# Editing a minibinder against an HPt domain-containing protein

The target is an HPt domain-containing protein from Bacillariophyta.

Target sequence: MTSAPSSEFSHVIDYTEAMEQCGDDEEFLRELLSDLRGEVDAQIVKIDEVLKEPVNDQSFLLIMRASHVIKGASSNLMCQQLREGATNLEHAAAGANEIPTEDQASLDAAMEKVREKHVELMKGVESYHAFLKSVHI

Starting binder sequence: SREEEIRMIQRVIRGHVAKFGDIEEEVNKLVDRDDKEPEKLAELLEKILEILEKEKRKLEKEFPGFLPPSYSVARFLIKYVRRLLRKEQ

All structures and outcomes here are computed predictions, and none has been tested by experiment.

## Step 1: K19Y and F66Q

The starting binder is the first template, the best design so far. Its K19, in helix 1, has no steady target contact, while its loop residue F66 rests against target L61, M64, R65 and H68.

For variant K19Y/F66Q, predicted affinity is lower than the template's, so the edits are dropped. Neither new residue holds onto the target, and binder H16 loses its hydrogen bond to the backbone of target Q21. Losing the phenyl ring's packing is the likelier cause, though the edits are not separated.

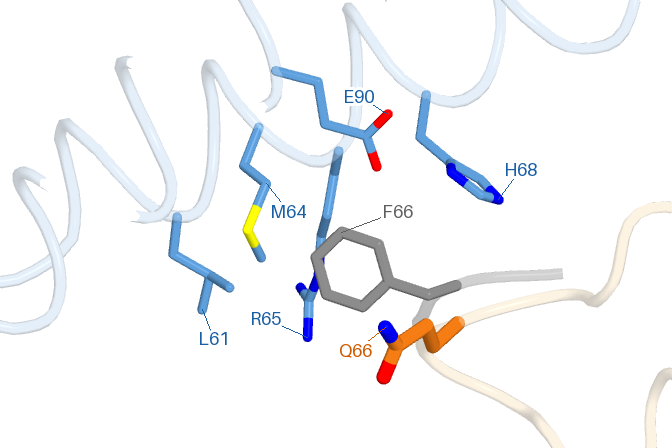
F66Q beside target L61, M64, R65, H68 and E90, with the old side chain gray, the new one orange and target residues blue. Dashes in these pictures mark polar contacts in a single prediction; some don't hold up in repeat predictions, and the text doesn't count them.

## Step 2: V12D and K79R

Binder V12, in helix 1, grazes target E20, Q21 and G23. Binder K79, in helix 4, lies along target F28 and L32 and forms a salt bridge with D35.

The V12D/K79R variant is predicted to perform worse than the template. Arginine keeps the lysine's partners, but aspartate only brushes target G23, and binder M8 loses its contact with that glycine. A carboxylate may be unwelcome so near the target's acidic loop.

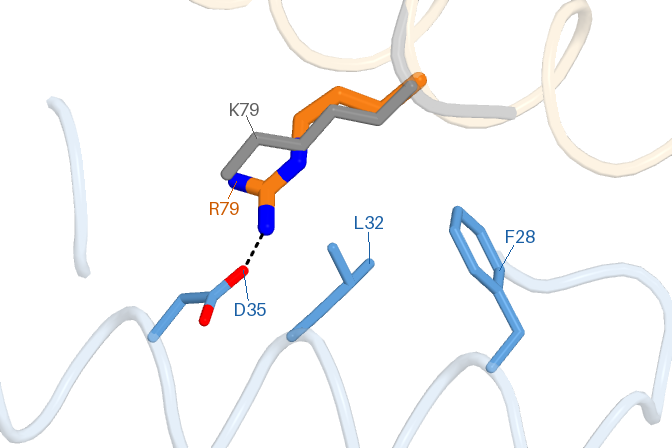
K79R with target F28, L32 and D35.

## Step 3: H16T and R83V

Binder H16, in helix 1, hydrogen-bonds to the side chain and backbone of target Q21. Binder R83, in helix 4, leans on target F28 and pairs its charge with D25 and E27.

H16T/R83V is expected to weaken the complex greatly. The variant cannot be placed reliably on the target, so its contacts are unknown. Short, branched side chains plausibly fail to reach the old partners.

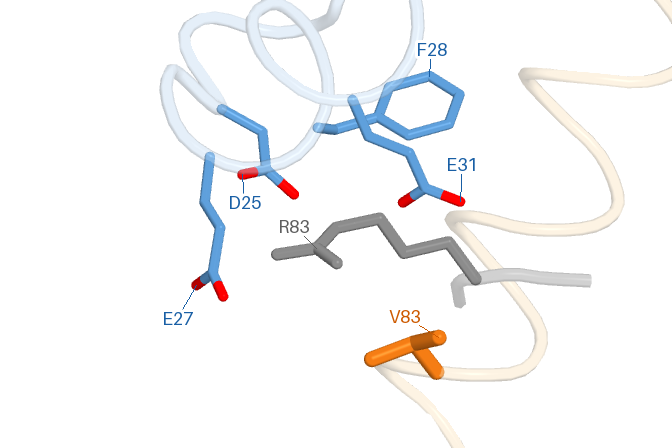
R83V, with the variant laid onto the template's pose, near target D25, E27, F28 and E31.

## Step 4: R83Y

The template is still the starting design. This edit replaces only binder R83, with its salt bridges to target D25 and E27 and its packing against D25 and F28.

Variant R83Y shows a large gain in predicted affinity and becomes the template. The tyrosine hydrogen-bonds to target D25 and E27 and lies against them, F28 and E31. Binder K87 shifts its salt bridge from target D25 to E27. A rigid ring with a hydroxyl probably covers this patch better than a flexible cation: an acidic surface does not always favor a positive charge.

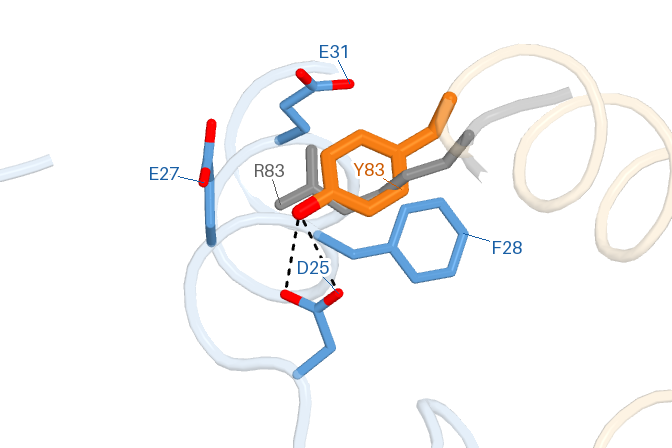
R83Y with target D25, E27, F28 and E31.

## Step 5: D34M and V73E

Binder D34, in helix 2, makes no lasting target contact, and binder V73, in helix 4, only skims target N76.

The D34M/V73E variant is modelled as a better binder than the template, and both edits are carried forward. Glutamate hydrogen-bonds to target N76, while the backbone of binder S72 gives up its bond to that residue. Methionine stays off the interface. A polar side chain may suit the target's amide better than valine does, but an indirect effect of D34M is also possible.

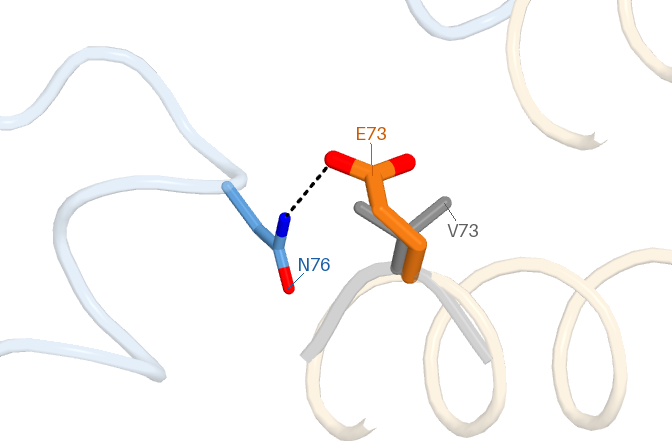
V73E with target N76.

## Step 6: E3R and H16F

Both edits fall in binder helix 1, where E3 has no regular partner on the target and H16 is hydrogen-bonded to target Q21.

E3R/H16F is likely a setback for predicted binding. Arginine does not engage the target. Phenylalanine still rests on target Q21 but cannot hydrogen-bond to it, which suggests that histidine's ring nitrogens matter beyond its flat shape.

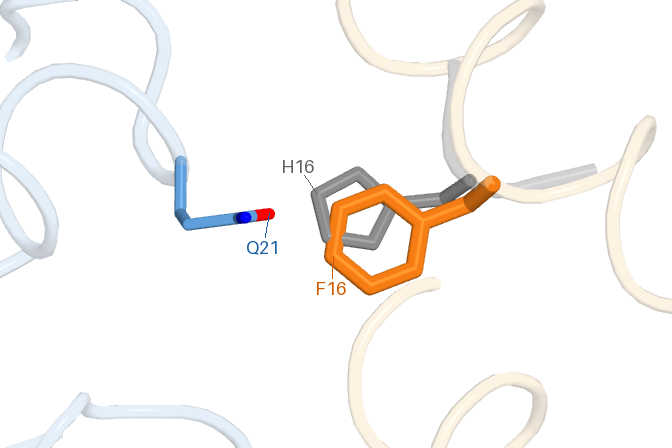
H16F with target Q21.

## Step 7: S72D and K79V

In binder helix 4, S72 lightly touches target G72 and N76, while K79 spans target F28 and L32 and pairs with D35.

For variant S72D/K79V, predicted affinity is far lower than the template's. Aspartate sits against target G72. Valine contacts target E31, L32 and D35 but gives up F28 and the salt bridge, although binder R75 now pairs with D35. Binder M8 also loses its packing and H16 its hydrogen bonds. Removing a positive charge and adding a negative one probably suits this acidic site poorly.

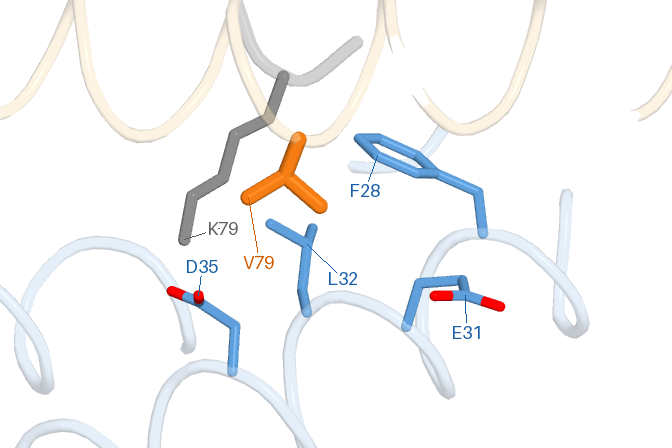
K79V with target F28, E31, L32 and D35.

## Step 8: V12F and Y83H

Binder V12 makes glancing contact with target Q21, C22 and G23. Binder Y83 covers target D25, E27 and F28, hydrogen-bonding to the acids.

The V12F/Y83H variant is predicted to perform far worse than the template. Phenylalanine presses onto target Q21, C22 and G23, but binder M8 loses its packing and H16 its hydrogen bonds. Histidine keeps the tyrosine's contacts except the hydrogen bond to target E27. That loss may contribute, and the bulk at binder position 12 may push helix 1 out of place.

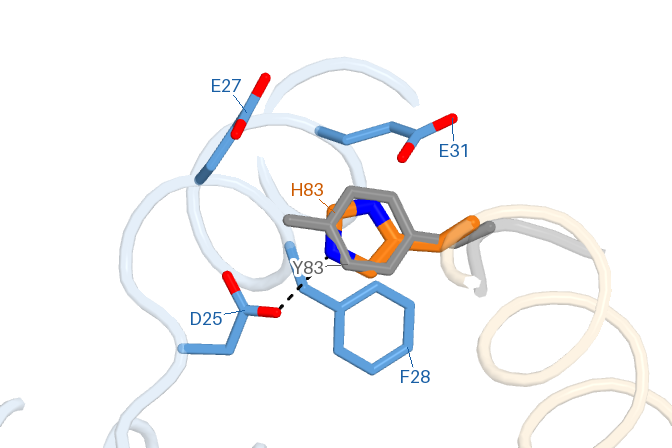
Y83H with target D25, E27, F28 and E31.

## Step 9: H16Q and K79R

In the template, binder H16 hydrogen-bonds to target Q21, and binder K79 combines packing against target F28 and L32 with a salt bridge to D35.

H16Q/K79R is expected to weaken the complex. Glutamine only grazes target Q21, while arginine keeps the salt bridge but leaves target F28. Even chemically similar replacements seem to miss the geometry here, and either edit could be responsible.

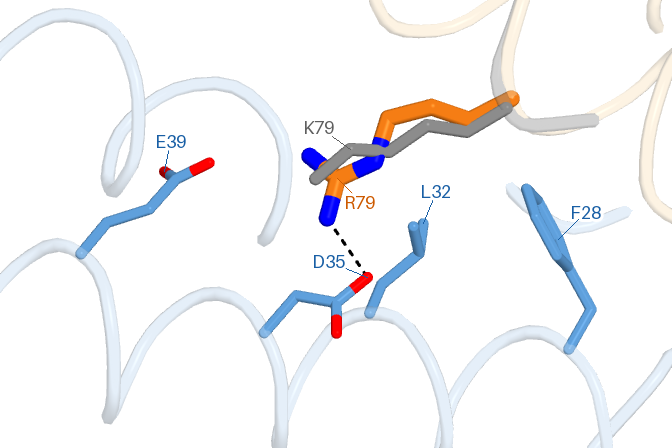
K79R with target F28, L32, D35 and E39.

## Step 10: K19L and F76N

Binder K19 just reaches target Q21. Binder F76, in helix 4, nestles against target C22, F28 and L32.

Variant K19L/F76N shows a large loss in predicted affinity. Leucine makes no steady contact, and the new asparagine retains only target L32. The likely reason is that a small polar amide cannot cover the hydrophobic patch that the phenyl ring buries.

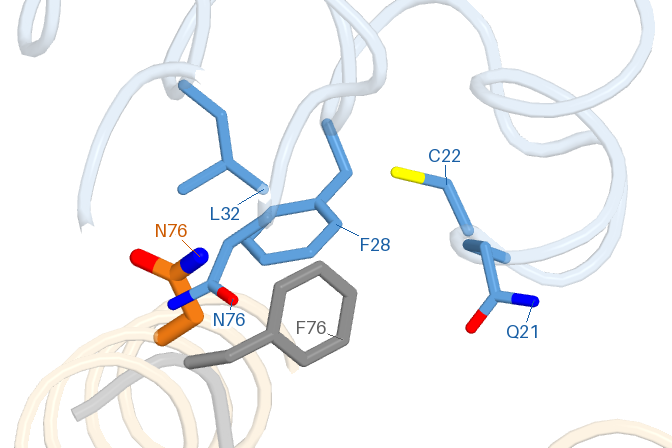
Binder edit F76N with target Q21, C22, F28, L32 and N76.

## Step 11: F66Y and Y83R

Binder F66 lies on target L61, M64, R65 and H68, and binder Y83 on target D25, E27 and F28.

F66Y/Y83R is likely a major setback for predicted binding. The new tyrosine hydrogen-bonds to target H68 and E90 but leaves L61, M64 and R65. Arginine restores the salt bridges to target D25 and E27. Since this reverses step 4, Y83R could explain much of the drop, leaving the cost of F66Y uncertain.

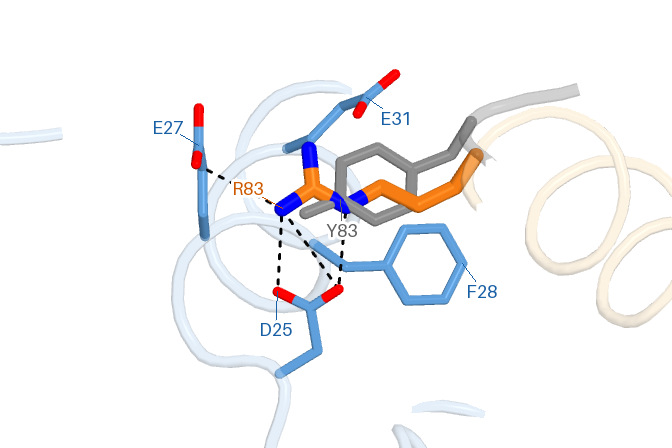
Y83R with target D25, E27, F28 and E31.

## Step 12: F76E and Y80T

These binder residues sit a turn apart on helix 4. Both touch target F28, and F76 also meets target C22 and L32.

Variant F76E/Y80T is likely a severe setback for predicted affinity. No dependable bound arrangement emerges, so the new contacts cannot be read. Presumably, removing the rings strips away the interface's hydrophobic center, and glutamate adds a charge that is costly to bury.

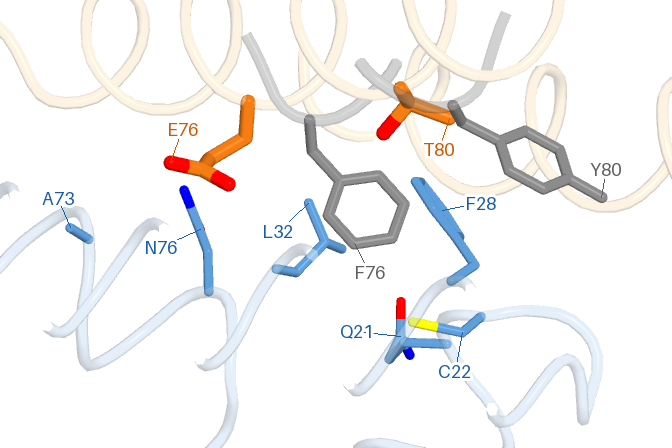
F76E and Y80T with target Q21, C22, F28, L32, A73 and N76.

## Step 13: F20V and S72Y

The template remains that of step 5. Its F20, in helix 1, has no steady target contact, and its S72 skims target G72 and N76.

For variant F20V/S72Y, predicted affinity is higher, making it the new template. Tyrosine settles on target G72 and A73, while valine stays clear of the target. Glycine and alanine leave a shallow surface on a helix that a flat ring can plausibly cover, though F20V may share the credit.

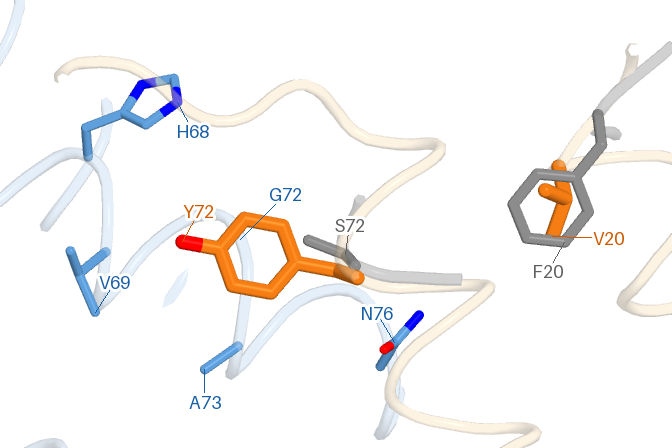
S72Y and F20V, with target H68, V69, G72, A73 and N76.

## Step 14: F66I and E73T

Binder F66 contacts target L61, M64, R65 and H68, and binder E73 hydrogen-bonds to target N76.

The F66I/E73T variant is predicted to perform on par with the template, which is retained. Isoleucine keeps target R65 and H68, and threonine only brushes target N76. A smaller hydrophobic residue therefore appears adequate at binder position 66, and the glutamate's hydrogen bond looks dispensable, unless opposing effects cancel.

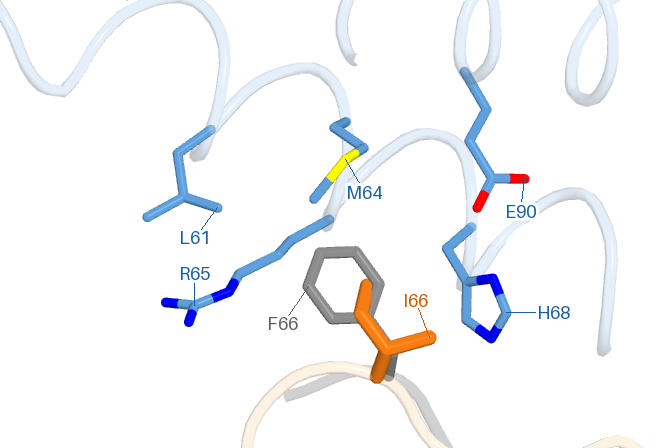
F66I with target L61, M64, R65, H68 and E90.

## Step 15: D22E and K47E

Binder D22 lies in a loop and K47 in helix 3, neither in steady contact with the target.

D22E/K47E is expected to leave the strength of the complex about unchanged, and the edits are not kept. The glutamates also find no target partner, which probably explains why even a charge reversal is tolerated.

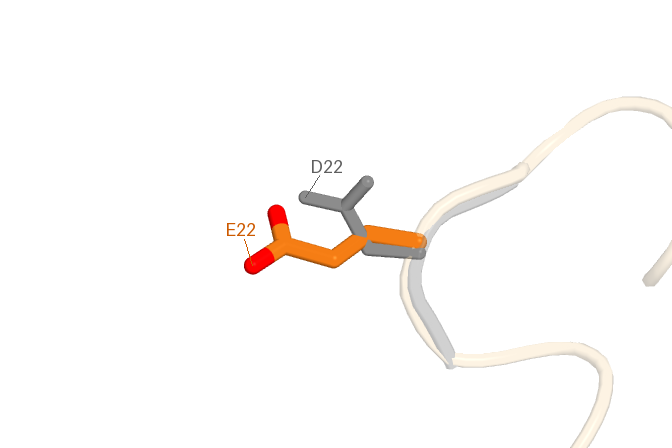
D22E, with no target residue close enough to be drawn.

## Step 16: L67Q and E73S

Binder loop residue L67 hydrogen-bonds through its backbone to target H68, while binder E73 bonds to target N76.

Variant L67Q/E73S shows essentially no change in predicted affinity, so the template stands. Glutamine preserves the backbone bond, which presumably needs no particular side chain. Serine scarcely reaches target N76, again suggesting that a small polar residue suffices at binder position 73.

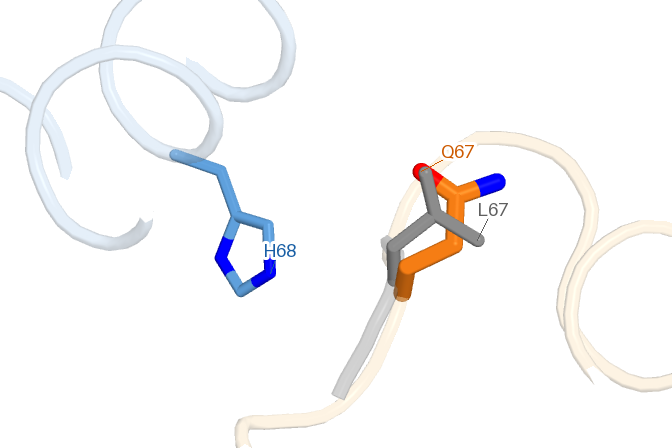
L67Q with target H68.

## Step 17: L67V and Y72R

Binder L67 offers its backbone to target H68, and binder Y72 covers target G72 and A73.

The L67V/Y72R variant is modelled as a worse binder than the template. Valine keeps the backbone bond and adds packing against target H68, but neighboring binder F66 loses target L61, M64 and R65. Arginine touches target G72 without A73. A shifted loop, the missing flat ring or both may account for the decline.

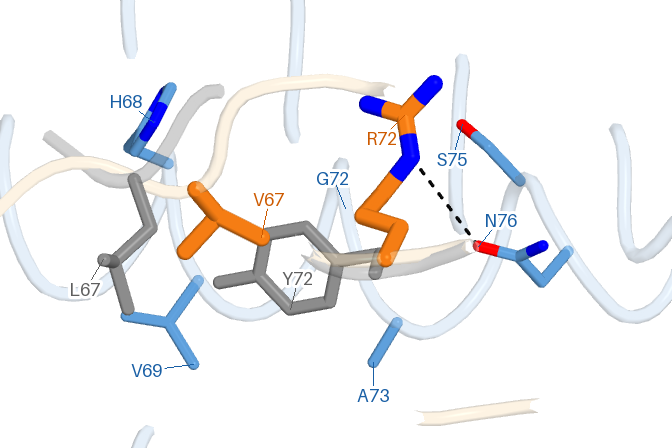
Y72R and L67V with target H68, V69, G72, A73, S75 and N76.

## Step 18: F66Q and Y80I

Binder F66 rests on target L61, M64, R65 and H68, and binder Y80 on target F28.

F66Q/Y80I is likely a large setback for predicted binding. Glutamine keeps only target H68 and adds a hydrogen bond to E90, while isoleucine still touches target F28. Nearby contacts rearrange: binder Y72 trades target A73 for H68 and V69, binder F76 trades target C22 for L77, and binder E73 loses its hydrogen bond. As in step 1, glutamine seems a poor substitute for hydrophobic packing, and losing the ring at binder position 80 may add to the cost.

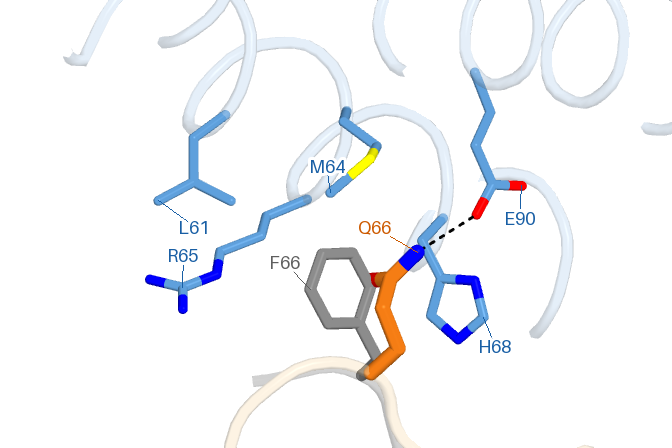
F66Q with target L61, M64, R65, H68 and E90.

## The final design

The best design is the template from step 13, carrying F20V, D34M, S72Y, V73E and R83Y. It is predicted to bind far better than the start, with a confidently modelled interface.

Final binder sequence: SREEEIRMIQRVIRGHVAKVGDIEEEVNKLVDRMDKEPEKLAELLEKILEILEKEKRKLEKEFPGFLPPSYYEARFLIKYVRYLLRKEQ

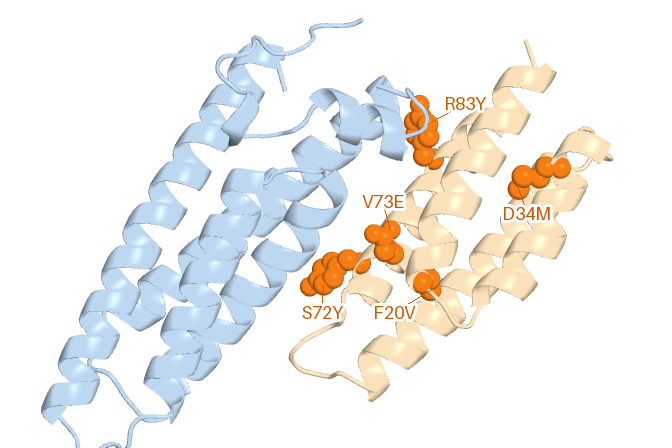
The whole final complex, with the target pale blue, the binder pale orange and side chains that differ from the start as orange spheres.

## What this target wants from a binder

The predictions favor an aromatic face on binder helix 4. F76 and Y80 cover the hydrophobic patch around target F28, and binder Y72 lies over target G72 and A73. The clearest preference, and the only one isolated by a single edit, is tyrosine over arginine at binder position 83, where it combines packing with hydrogen bonds to target D25 and E27.

Around this face, the predictions favor lysine at binder position 79 for target D35, histidine at 16 for target Q21, and a hydrophobic residue, phenylalanine or isoleucine, at 66 for target R65 and H68. Binder position 67 contributes through its backbone, and position 73 accepts glutamate, threonine or serine. Binder M8, R75 and R86 meet target G23, E39 and E31 respectively, but their preferences are untested.

Judging from paired edits, the binder changes to avoid are polar replacements for F76, smaller side chains at 80, glutamine at 66, arginine at 72, acids at 12 or 72, bulk at 12, and substitutions for H16 or K79.